The target is an NmrA family NAD(P)-binding protein from Streptomyces.

Target sequence: MVDLPLPAERPLQQLGRADLGAFTAKVLFDPSSYIGQRIELASDAPTPLGMAAALGAALGREVRHERLPLGAVTNPDMHAMWAFLNGPGYRVDILSLHGVHPDISWTRYSDWAERVWAVAR

Starting binder sequence: SPRRFPRSPASFVVEPPGDGSGRRLRLEIEPSLLLGPDELDPDAMVGALVEIEKALGRPIPPEVAAELLRPPRREPPRGRVVAIEALLD

This is the structural model for those sequences.
């Protein structure tokens, strides 16, 4: 079950740990190329429906998405975050980012799900 | 806009060498969005630290590591952005 306070078709930008590490290596190896820049990272932007499908494929069973009401998020910090993600949200230009850094094998959500959850089949 | 939350799961800023103090890397991370929505997943932060140290070829300073691994606090309404700063070269 994928239970998020987000519409089923709303993309949610996320970042793979390996991609964070790979990008960090690029910056540390050649800092001069990045001076004065702010570089925003995202690996993939699956929708909650897409996440449920990917997890279902990885687990070999149906995984459903259920949209939680935003008002059900009682932690004020998390409520503010999900309100932001329902409104403006993350806006990384993923295609442009990946095109500028094609040397990184950017993680797709479905590939990550298969690696992490296929052993539980 | 940078009102209350970062505009991406992670961002890098490399500050130019100013008064000869060297270049500074600032990495800002929202741990809850390191693949898989889990606001309290310390494995995501440990994994990020492991990848950073692997890229550096050495451990990061213990104070930076402690800041990255600090448990999120519930009081801040702004989420749990973690910042890592390092002197480069």
């Amino acid at each position: 079950m994928v239970d998020l306070p987000l519409p089923a078709e709303r993309p949610l930008q996320q970042l793979g740990r390996a991609d964070l590490g790979a990008f960090t290596a690029k910056v540390l190896f050649d800092p001069s190329s990045y001076i004065g820049q702010r570089i925003e990272l995202a690996s993939d932007a699956p929708t909650p429906l897409g996440m449920a499908a990917a997890l279902g494929a990885a687990l070999g069973r149906e995984v459903r998405h259920e949209r939680l009401p935003l008002g059900a998020v009682t932690n004020p910090d998390m409520h503010a975050m999900w309100a932001f993600l329902n409104g403006p949200g993350y806006r990384v230009d993923i295609l442009s980012l990946h095109g500028v850094h094609p040397d990184i094998s950017w993680t797709r959500y479905s590939d990550w799900a298969e690696r992490v959850w296929a052993v539980a089949r | 806009s940078p009102r209350r939350f970062p505009r991406s799961p992670a961002s890098f800023v490399v500050e130019p060498p100013g008064d000869g103090s060297g270049r500074r890397l600032r990495l800002e991370i929202e741990p809850s969005l390191l693949l898989g929505p889990d606001e309290l997943d310390p494995d995501a932060m440990v994994g990020a630290l492991v990848e950073i140290e692997k890229a550096l070829g050495r451990p990061i300073p213990p104070e930076v590591a402690a800041e990255l691994l600090r448990p999120p606090r519930r009081e801040p309404p702004r989420g749990r952005v973690v910042a890592i700063e390092a002197l480069l070269d």

All structures and binding effects described here are predicted by computation and have not been measured.

## Variant 1

The binder receives V14L and L35M. Strand residue V14 contacts target Y34 and I35, while loop residue L35 lies against target Q14–G16, T107, Y109 and W112. Predicted affinity is higher, and this variant becomes the current lead. Both positions keep their contacts and backbone hydrogen bonds. L14 also reaches target P31, and M35 adds a backbone hydrogen bond to target R17. The longer hydrophobic side chains may fit better, though their contributions cannot be separated.

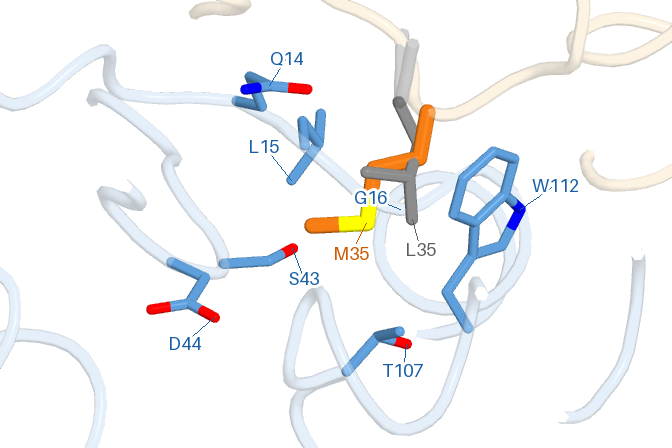
L35M, with the old side chain gray, the new one orange, and target residues including L15 and W112 blue. Here and below, any dashes link polar atoms that lie close in one sampled model; the text counts only contacts that most of the models share.

## Variant 2

F12Q and V13E alter the binder's first strand, where F12 rests on target L20, F23, T24 and L41, and V13 on target R38. Predicted binding is much weaker. The variant cannot be placed reliably on the target. Polar glutamine probably suits the hydrophobic patch poorly, but V13E may contribute.

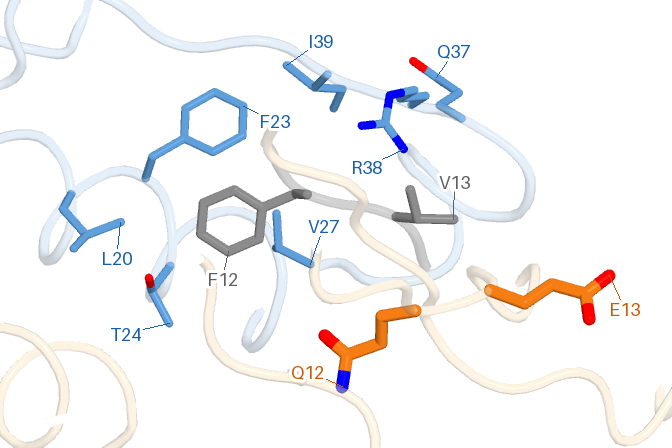
F12Q and V13E overlaid on the earlier pose, near target L20, F23 and R38.

## Variant 3

E39P replaces a binder loop residue with no persistent target contact. The mutation is computed to be favorable and joins the current lead. P39 also lacks a persistent contact here, although binder L25 now meets target L28. Proline may help by restricting the loop's flexibility.

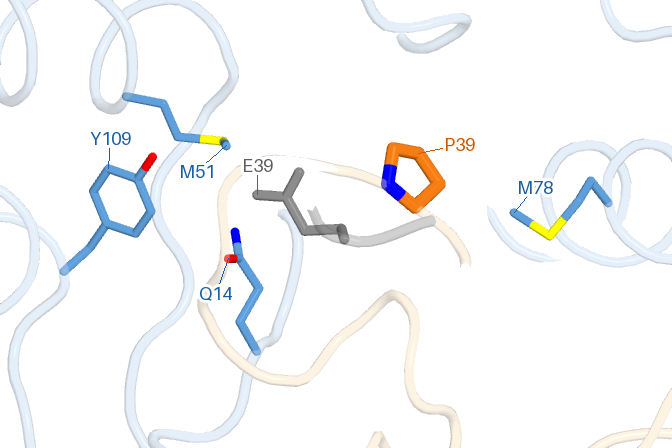
E39P with target Q14, M51, M78 and Y109.

## Variant 4

I29V shortens a binder strand residue that grazes target L20, and I52L reshapes a helix residue lying on target G21 and T24. The variant is a poorer predicted binder than the current lead. Both positions keep their partners and contacts are added elsewhere, so the contacts do not explain the decline.

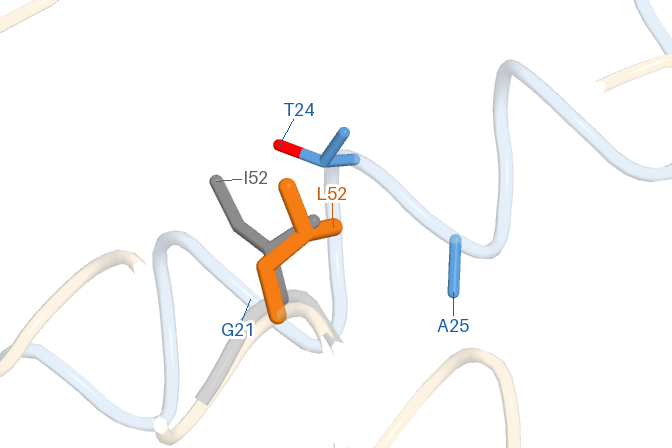
I52L beside target G21, T24 and A25.

## Variant 5

S8L enlarges a binder loop residue that touches target E40. It is predicted to weaken binding. L8 still meets E40, but binder P9 loses target Q14 and A42, and binder L33 loses target M81. A bulky nonpolar group beside the acidic residue may displace the loop.

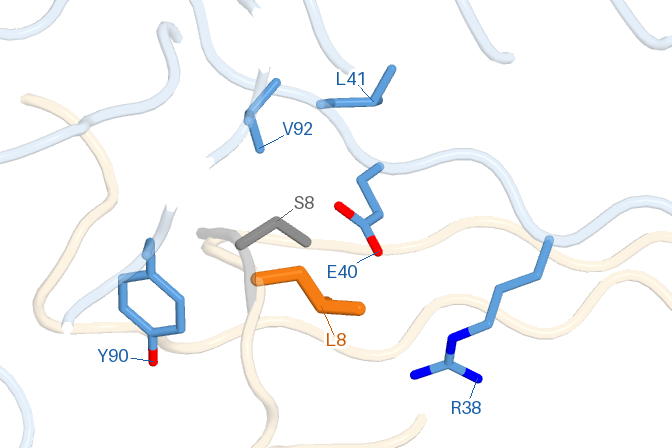
S8L near target R38, E40 and Y90.

## Variant 6

R7V and M35K alter binder loops. R7 forms a salt bridge with target E40, and M35 nestles among target Q14–G16, T107, Y109 and W112. Predicted affinity is far lower, and no reliable binding arrangement emerges. Removing the salt bridge, placing a charge in a largely nonpolar site, or both could be responsible.

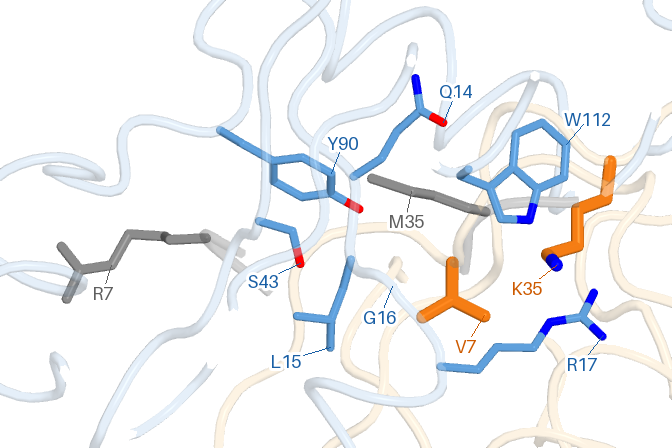
M35K and R7V overlaid on the earlier pose, with target L15, Y90 and W112.

## Variant 7

S11K is paired with I29V. Binder S11, in the first strand, hydrogen-bonds to target R38 and touches target E40, while binder I29 grazes target L20. The pair is computed to be unfavorable. K11 sits near R38, which loses its salbridge to binder E28. Charge repulsion is plausible, although I29V, shared with variant 4, may also matter.

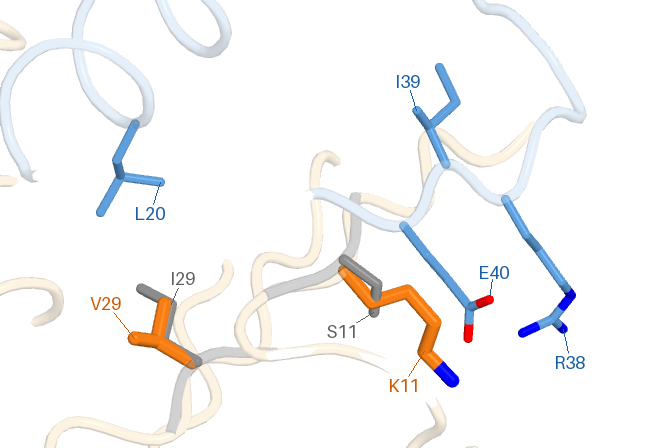
S11K and I29V with target L20, R38 and E40.

## Variant 8

L27P changes a residue in the binder's second strand that only brushes target T24. Predicted binding is far weaker. P27 has no lasting target contact, binder R23 loses target P31, and binder A55 loses target G21. Proline lacks a backbone amide hydrogen and probably disrupts the sheet supporting the interface.

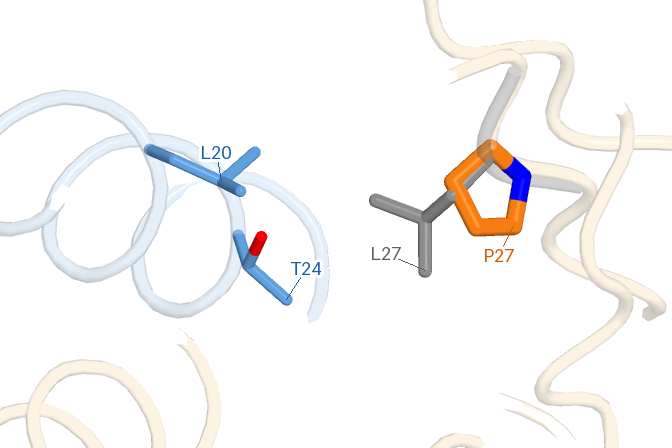
L27P near target L20 and T24.

## Variant 9

The binder receives A10I and D89H. Strand residue A10 pairs its backbone with target L41, and terminal D89 has no persistent target contact. Predicted affinity is lower. I10 adds packing against target L15 and L41, while H89 stays unengaged. Binder P9 and L33 lose the same contacts as in variant 5, suggesting that the added bulk displaces neighbors.

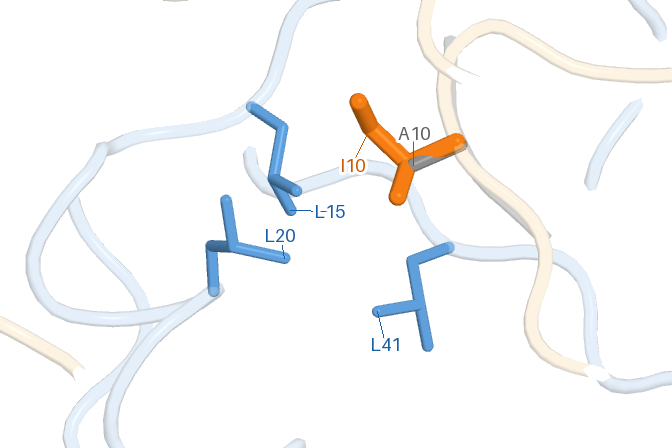
A10I among target L15, L20 and L41.

## Variant 10

L14F places an aromatic ring where binder L14 contacts target V27, P31, Y34 and I35. The mutation is predicted to weaken binding. F14 keeps these partners and adds a backbone hydrogen bond to target Q37. However, binder L56 loses target F29, and binder R7 nears the like-charged target R91. The ring may exceed the size this site prefers.

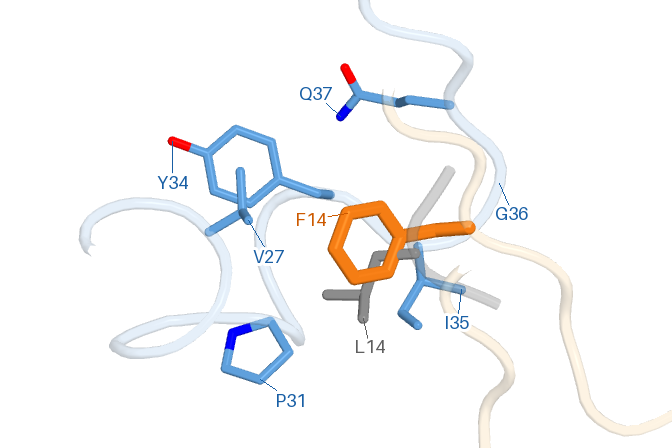
L14F among target V27, P31, Y34 and I35.

## Variant 11

L33A trims a binder loop residue touching target L12, M81 and Y90, and A55G trims a helix residue touching target G21. The result is a poorer predicted binder. A33 retains only Y90 and its backbone bond to target L15. G55 loses contact, and binder L56 leaves target A25 and F29. Reduced packing and a more flexible helix are both plausible causes.

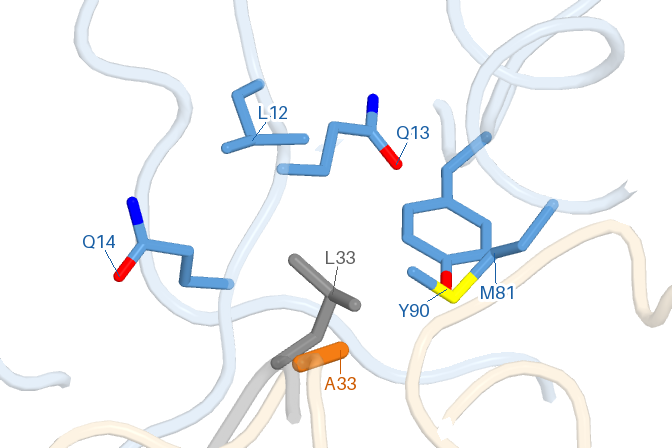
L33A with target L12, M81 and Y90.

## Variant 12

F12R and E28K add positive charge to the binder's strands. F12 covers target L20, F23, T24 and L41, and E28 forms a salt bridge with target R38. The pair is computed to be strongly unfavorable. The binder shifts, and neither new residue holds a target contact. Arginine likely mismatches the hydrophobic patch, and lysine may repel R38.

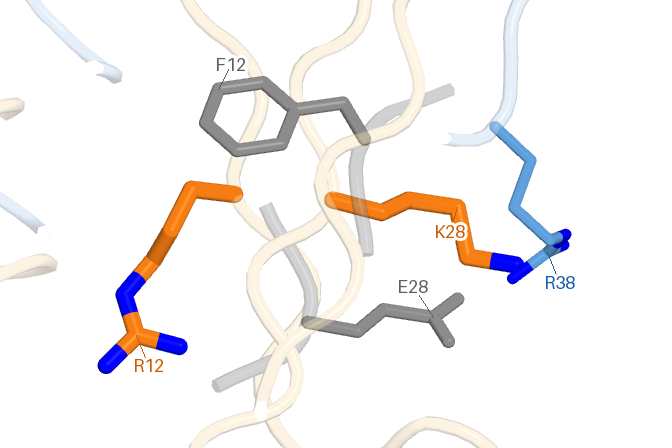
F12R and E28K near target R38, with the old binder overlaid on the new pose.

## Variant 13

A48S adds a hydroxyl to a binder helix residue lightly touching target R17 and L20. Predicted binding is weaker. S48 skims target R17 and G21, while binder L25 and A55 lose target L28 and G21, respectively. Serine's lower helix propensity may be responsible.

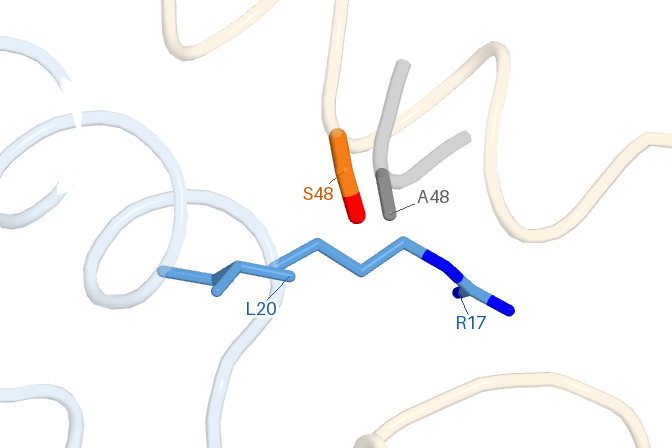
A48S beside target R17 and L20.

## Variant 14

L33Y replaces the binder leucine that contacts target L12, M81 and Y90. Predicted affinity is essentially unchanged, and the current lead stays. Y33 trades M81 for target Q14, W82 and L85. Losses elsewhere, including the salt bridge from binder E28 to target R38, may offset the broader contact.

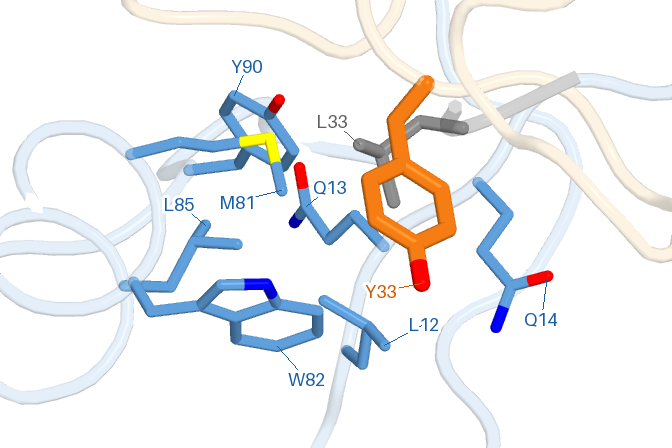
L33Y among target L12, W82, L85 and Y90.

## Variant 15

R23W and L33R alter binder loops. R23 lies on target P31 and I35, and L33 on target L12, M81 and Y90. Together they are predicted to strengthen binding, and both enter the current lead. W23 covers target L28 and P31, while R33 exchanges M81 for target W82. Binder L34 and D41 gain contacts with target L20 and R17, respectively. Tryptophan may suit its nonpolar surface, and arginine can lie against aromatic rings, but neither mutation is tested alone.

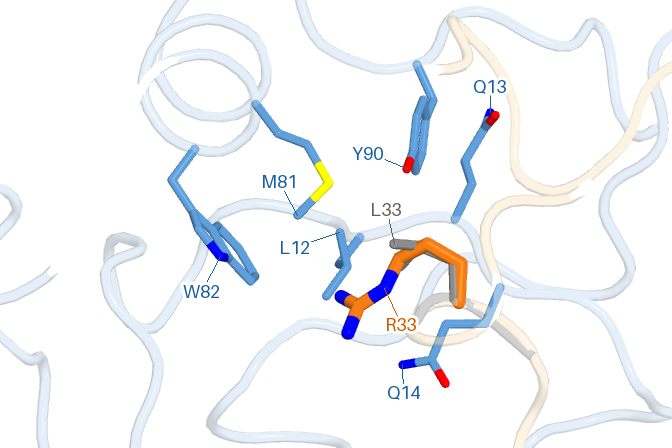
L33R among target L12, W82 and Y90.

## Variant 16

G79P changes a binder loop residue without lasting target contact. Predicted binding is about the same, so the mutation is not kept. P79 remains unengaged, which may explain the neutral result. Elsewhere, binder R74 gains a salt bridge to target D77, and binder L34 loses target L20.

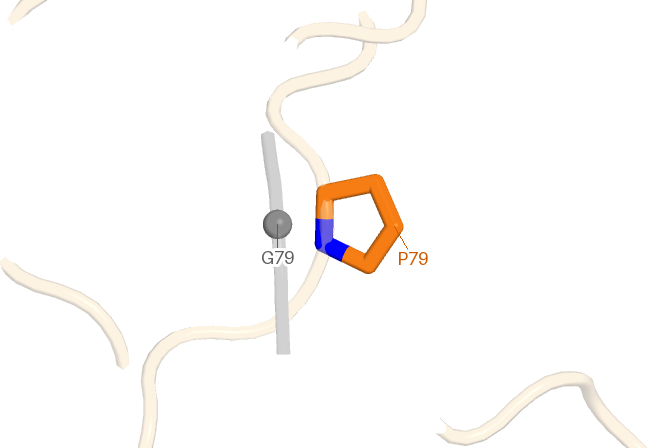
G79P, with no target residue close enough to draw.

## Final design and target preferences

The best design is variant 15, carrying V14L, R23W, L33R, L35M and E39P. Its predicted affinity is far higher than that of the starting binder.

Final binder sequence: SPRRFPRSPASFVLEPPGDGSGWRLRLEIEPSRLMGPDPLDPDAMVGALVEIEKALGRPIPPEVAAELLRPPRREPPRGRVVAIEALLD

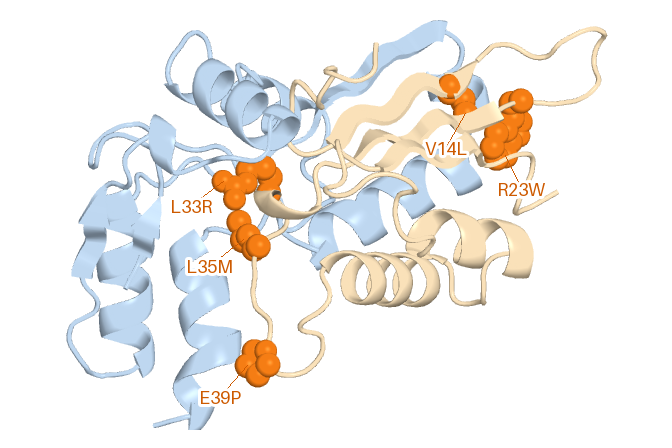
The final complex, with the target pale blue, the binder pale orange and mutated side chains as orange spheres.

The predictions favor a binder strand at positions 10–14 that pairs its backbone with the target's G36–L41 strand. They prefer phenylalanine at binder position 12, leucine at 14, and small residues at 8, 10 and 11, with binder E28 complementing target R38.

In the binder loop bonded to target L15, they favor a large side chain at 33 and a hydrophobic one, such as methionine, at 35. Binder W23, P39 and a helix retaining A48, I52 and A55 complete the preferred arrangement, although several of these preferences rest on paired mutations.

The predictions argue against polar or charged replacements at binder position 12, lysine at 35, positive charge near target R38, and proline within the second strand. Extra bulk that gains local contacts at its neighbors' expense brings no predicted benefit.